# Side-chain variants of a minibinder against an AsnC family regulator

The starting design is an 87-residue minibinder that lays its second helix against an AsnC family transcriptional regulator from Halobacteria.

Target sequence: MSDDPLDDVDRGILHLLQQDARNYSAADIADHVGVTANTVRNRIQRLEEGGIIDGYVPRINYEQAGYQLAVDMICTAPITNRSGLASEALDVDGVVQVRERMTGRRNVTITAIAAESDDLTEIATQLDEIGLTVESEELVKNVHVQPFDNFASNEIEE

Starting binder sequence: MSQATKDAFRREVARQGKPEKVYEFLIFVVQRRVYRYKRQAANEAALEAFRQIVKQQMLASIRAFGIDLGRAGRLMDQLVDEGFDEN

Predicted starting complex, target first:
């Protein structure tokens, strides 16, 4: 109980923000979760300051923006410098996401955005130069997302 | 890898109704695999074995995109050969 970082109001706020952070006002959220708008504003500030809300960014359809290639590059970094290399990889032009995994191999996944093959080759060359080993490449077709269901309700099933 | 072979492969991918991004991705992949395997080859026997491995991998990749191999497969084999035959 005292170690639970979220209550039901916090979960409701997160649920609605995950659906549409741009258009739900504090008053809209307050109406949905049954508190005052001032309570919602205070809770959002707490979630931001506490690091549970880690940022707000638009989700971009890169293909519609003129970049037809979304490619996951599965890389290996030495465990002793995995975090350092992940940070350097994020600075490579065209890299929009870096994921670290806990394993000793295939432990850094790079999402690269590009218009043509030469752009991808340049990205991969820079990853080689910083010390990553690019193990495999996958062309991303689509990304499907939804809010985390445990924020949605206290339903009891079974 | 010659531009003429790339262009022929591009046209074949388009003829089969696949989007341009599939062509661009496959070119990127074949270039990366040729580069990676050539660096690992310790001798001519290894180089020849790796050439065949890359050919098998690329044909599987083409098939995974729903591309009939025939001409597309022959053009990709040619791209692999051209990549391995470069200095």

Binder F25 rests on the target's strands, and binder F28 sits between those strands and a target helix. Around them, binder K21 and R32 form salt bridges with target E63 and D128, binder E24 and I27 meet target S117, and binder R36 hydrogen bonds to the backbone of target V134. From the binder's third helix, F65 reaches target L139.

All structures and binding effects described here are computed, not measured in a laboratory. Each variant carries one binder mutation made on the incumbent, the best design so far, which is replaced only when a variant improves on it.

## F28N

Binder F28 contacts target M73, S117, L120, T121, A124 and E137. The F28N variant is predicted to associate with the target far less readily than the incumbent. No reliable bound arrangement emerges, but a small polar amide presumably cannot replace the ring's broad nonpolar surface.

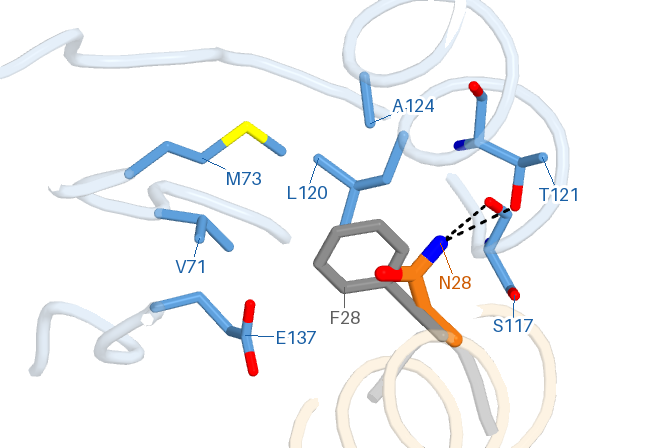
F28N, with the old side chain in gray, the new one in orange and target residues including M73, L120 and A124 in blue. The close-ups each come from a single predicted structure, whose polar contacts are dashed; a bond that most other predictions lack is treated as absent in the text.

## V22A

Binder V22, in helix 2, only grazes target L139. If V22A is made, predicted binding is comparable, and the incumbent stays. Alanine has no persistent target contact, while binder R32 gains a salt bridge to target E137. The valine probably contributes little.

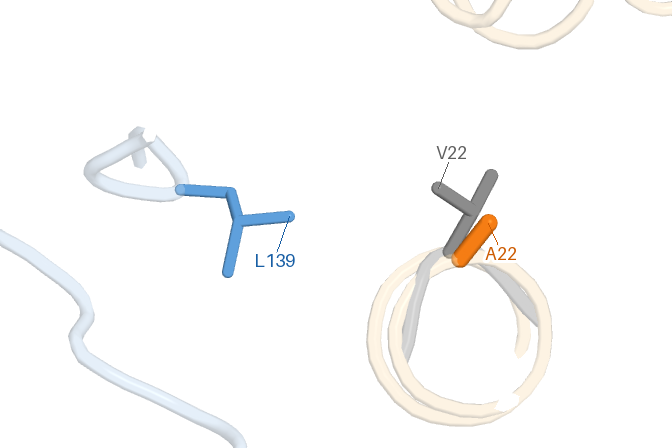
V22A beside target L139.

## F28W

F28W enlarges the ring lying between target M73 and the helix bearing A124. The variant's computed affinity sinks below the incumbent's. Tryptophan reaches target V71, and binder R32 and R33 pair with target E137, but both position 28 and R32 lose target A124. The bulkier ring may shift the binder off that part of the helix.

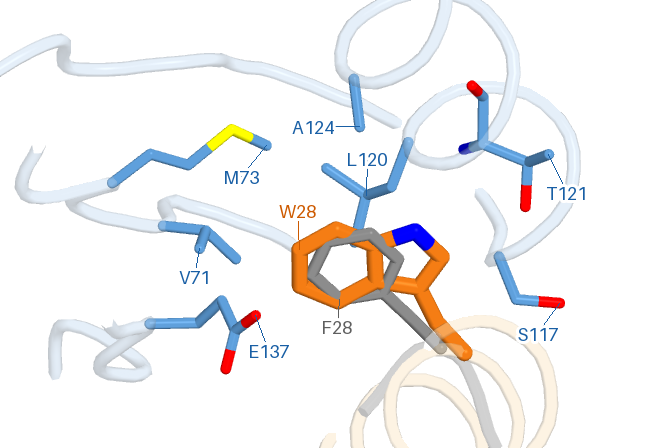
F28W among target V71, M73, L120, A124 and E137.

## F28T

F28T puts a short, branched side chain in place of the ring spanning the target's helix and strands. With it, modelled association deteriorates sharply. Threonine touches target L120 and hydrogen bonds to the S117 backbone, which apparently cannot make up for the lost packing.

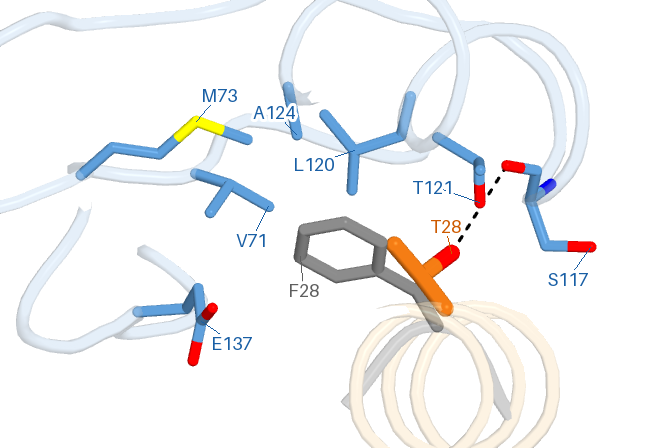
F28T with target M73, S117, L120 and A124.

## F25V

Binder F25 lies across target V71, E137, E138 and L139. Next to the incumbent, the F25V variant is predicted to bind far worse. Its placement on the target is uncertain, though valine is plausibly too short to cover this strand surface.

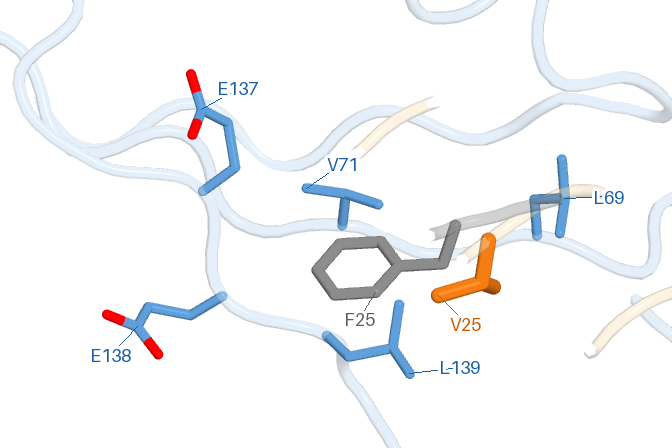
F25V with target V71, E137, E138 and L139.

## F25W

F25W sets a larger aromatic on the patch around target V71 and L139. Adding it is expected to make binding weaker. Tryptophan keeps the same partners, and binder R32 gains a salt bridge to target E137, so the contacts alone do not explain the decline.

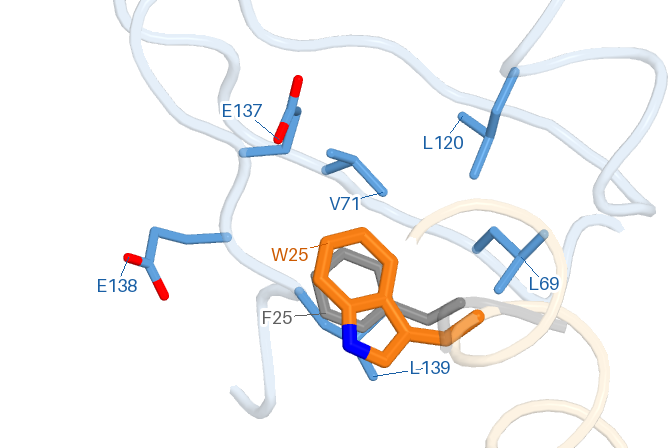
F25W near target V71, L120, E137 and L139.

## F25Y

F25Y adds a hydroxyl to the ring that lies against target E137 and its neighbors. In the model, this variant associates less readily than the incumbent. Tyrosine exchanges packing against E137 for a hydrogen bond to its backbone, and binder R32 pairs with the same glutamate. Accommodating the hydroxyl may cost more than these bonds return.

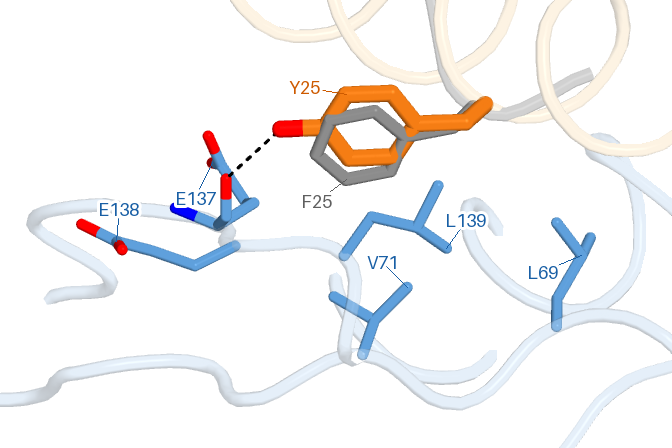
F25Y beside target V71, E137, E138 and L139.

## E24I

Binder E24 touches target L69 and the like-charged E116, and hydrogen bonds to the side chain and backbone of target S117. If E24I is made, binding is predicted to be poorer. Isoleucine contacts the same residues without hydrogen bonding, and binder I27 loses S117. Those losses seem to outweigh any relief of charge repulsion.

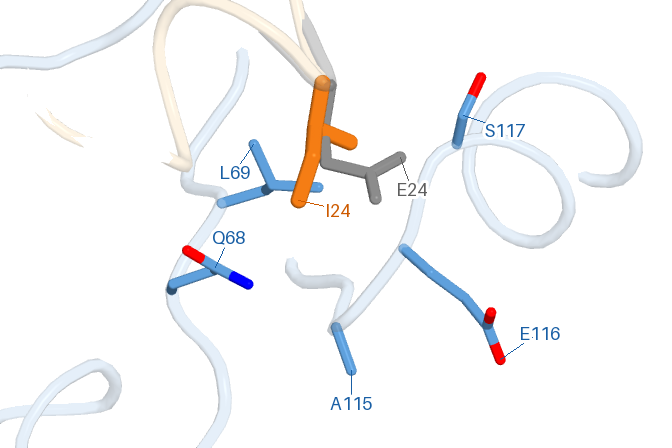
E24I with target L69, E116 and S117.

## E24D

E24D shortens the acidic side chain that reaches target S117. The variant's predicted affinity falls below the incumbent's. Aspartate keeps target L69 and hydrogen bonds to Q68, but loses E116 and S117, suggesting that the charge is of little use without the reach.

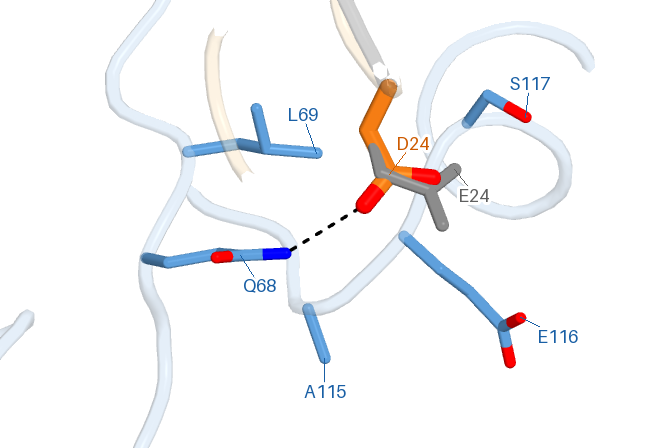
E24D with target Q68, L69 and S117.

## R39K

Binder R39, farther along helix 2, has no persistent contact with the target. With R39K, computed association improves, and this variant becomes the incumbent. Lysine keeps the positive charge and likewise makes no lasting contact here, so the interface offers no explanation for the gain.

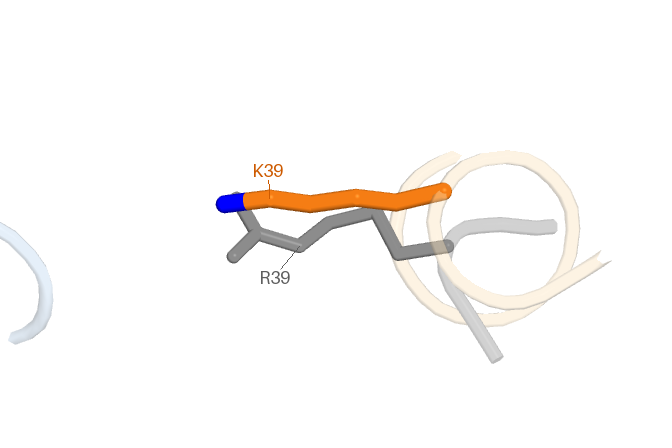
R39K, with no target residue near enough to be drawn.

## F28Y

F28Y adds a hydroxyl to the ring touching target M73, A124 and E137. Next to the incumbent, which now carries K39, the variant is predicted to bind about equally well and is not adopted. Tyrosine loses M73, but retains the helix contacts and hydrogen bonds to E137. A ring of this size appears to preserve the fit.

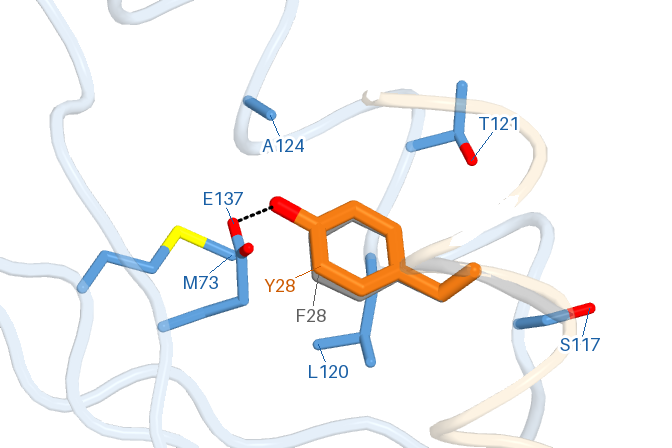
F28Y among target M73, L120, A124 and E137.

## F25S

F25S replaces the ring covering target V71 and E137 to L139 with a small polar group. This is expected to make binding much weaker. Serine retains only L139. Binder V29, R32 and R36 find new strand contacts, while binder I27 and F28 lose target S117 and A124, respectively. The helix may be resettling around the gap.

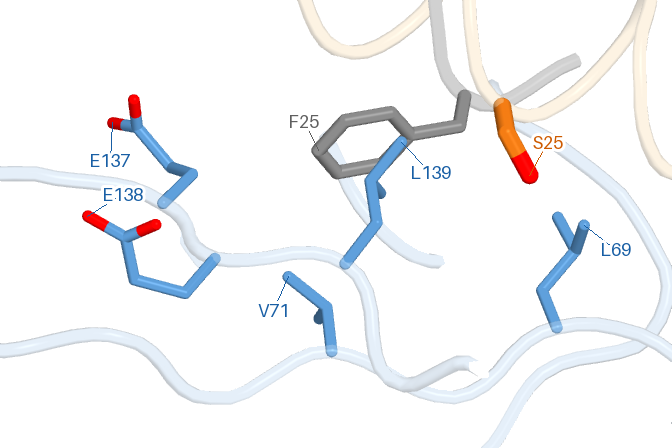
F25S with target V71, E137 and L139.

## F25E

F25E introduces an acid where phenylalanine meets target V71, E137, E138 and L139. The variant is modelled to associate far less readily than the incumbent. Glutamate keeps only L139, and despite new contacts elsewhere, binder F28 and R36 lose target A124 and V134, respectively. Lost ring packing is the likely cause, perhaps compounded by the nearby target acids.

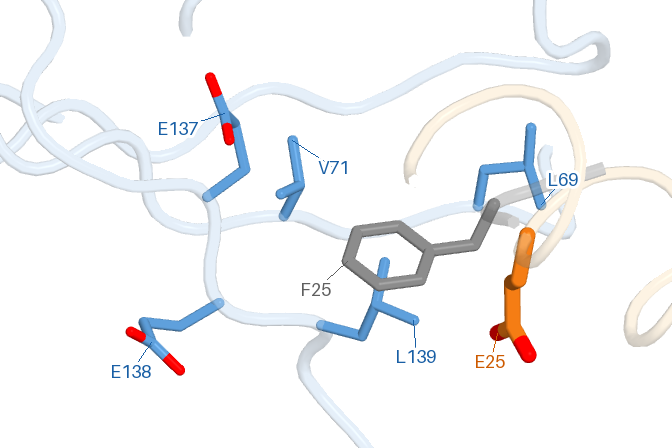
F25E near target E137, E138 and L139.

## E24S

E24S trades the carboxylate bonded to target S117 for a short hydroxyl side chain. If it is made, binding is expected to be poorer. Like aspartate, serine touches target L69 and hydrogen bonds to Q68, and seems too short to hold S117.

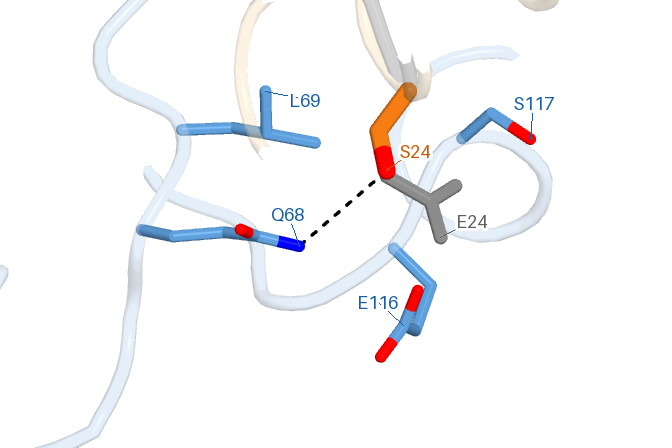
E24S beside target Q68, L69 and S117.

## E24Y

E24Y places an aromatic ring where glutamate meets target L69, E116 and S117. Predicted affinity stays roughly level with the incumbent's, and E24 is retained. Tyrosine lies against these residues and target Q68, while its backbone hydrogen bonds to S117. A long side chain and a bond to S117 may matter more than charge.

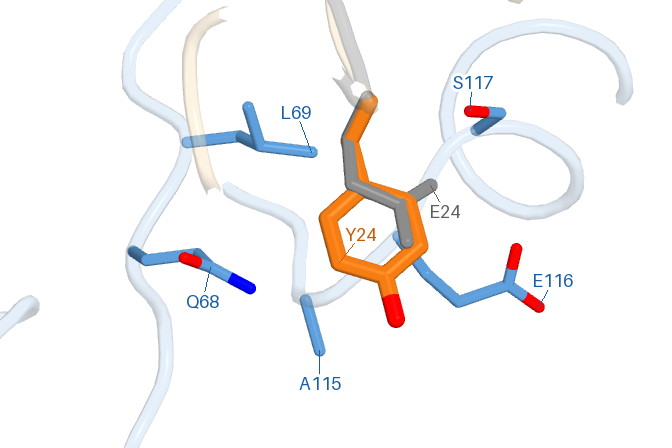
E24Y with target Q68, L69, E116 and S117.

## R32F

Binder R32 touches target A124 and forms a salt bridge with D128. With R32F, modelled association improves greatly, and the variant, which also carries K39, becomes the incumbent. Phenylalanine nestles against target A124, D128 and V134. Binder Q31 gains a hydrogen bond to target T121, while binder Y35 meets target T125 and hydrogen bonds to D128. The ring probably suits the nonpolar A124 and V134 surface and helps its neighbors settle onto the target helix.

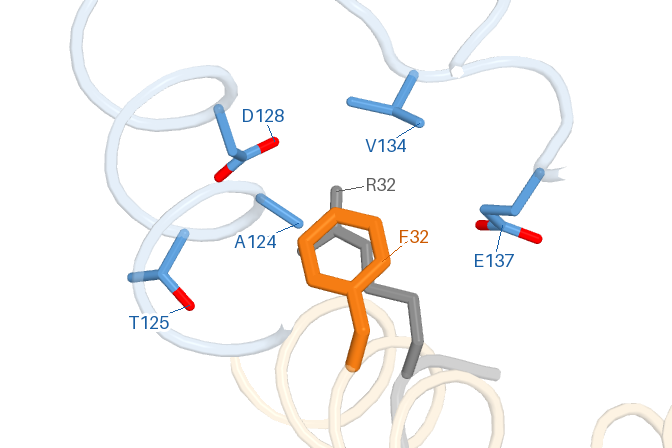
R32F among target A124, T125, D128 and V134.

## K21Q

Binder K21 forms a salt bridge with target E63 and lies against Q68, to which its backbone hydrogen bonds. Next to the incumbent, the K21Q variant is computed to bind about equally well and is not kept. Glutamine hydrogen bonds to E63 and touches target Q68, L69 and L139, while binder E20 engages Q68. These contacts may offset the lost salt bridge.

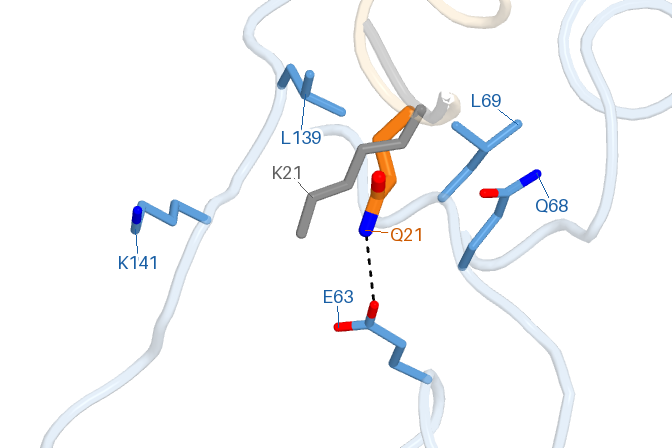
K21Q with target E63, Q68, L69 and L139.

## K21L

K21L puts a nonpolar side chain at the position bonded to target E63 and Q68. Adding it is predicted to make binding weaker. Leucine touches target Q68 and L139 but makes neither polar bond, which suggests that E63 needs a polar partner.

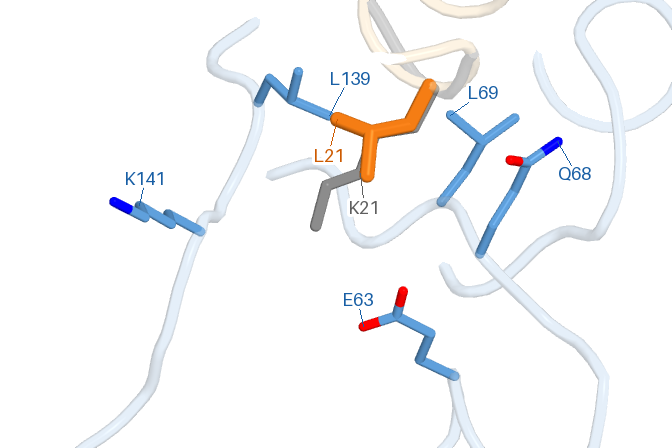
K21L near target E63, Q68 and L139.

## R32F with R39K

The best design overall carries R32F and R39K and is predicted to bind far better than the start.

Final binder sequence: MSQATKDAFRREVARQGKPEKVYEFLIFVVQFRVYRYKKQAANEAALEAFRQIVKQQMLASIRAFGIDLGRAGRLMDQLVDEGFDEN

Its interface is modelled with confidence and includes salt bridges from binder R33 to target E137 and from binder K39 to target D128. The latter is not seen with R39K alone, so it does not establish why that mutation helps.

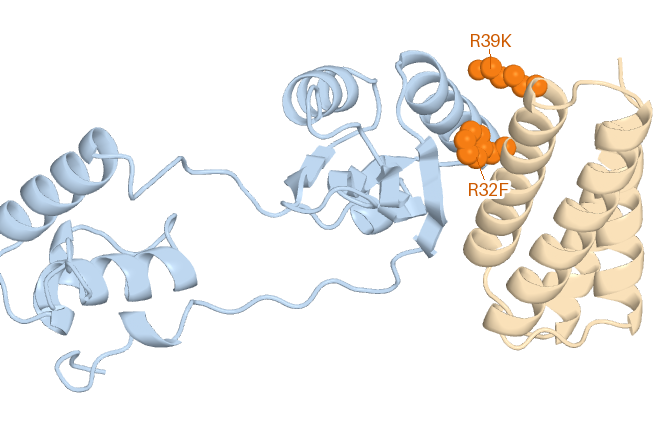
The final complex, with the target in pale blue, the binder in pale orange and binder F32 and K39 as orange spheres.

## What the target wants from a binder

The predictions favor a helix that presents aromatic rings at binder positions 25, 28 and 32. Position 25, over target V71 and L139, prefers phenylalanine to every alternative tried. Position 28, between the target's helix and strands, accepts phenylalanine or tyrosine. At position 32, phenylalanine against target A124 and V134 is strongly favored over a salt-bridging arginine.

Beside these rings, the predictions favor lysine or glutamine at position 21 to engage target E63, and glutamate or tyrosine at position 24 with a hydrogen bond to target S117. Lysine is preferred to arginine at position 39, for reasons that remain unclear.

The costliest predicted changes remove the ring at position 25 or 28. Tryptophan at either site, tyrosine at 25, leucine at 21, and isoleucine or a short polar side chain at 24 are also best avoided.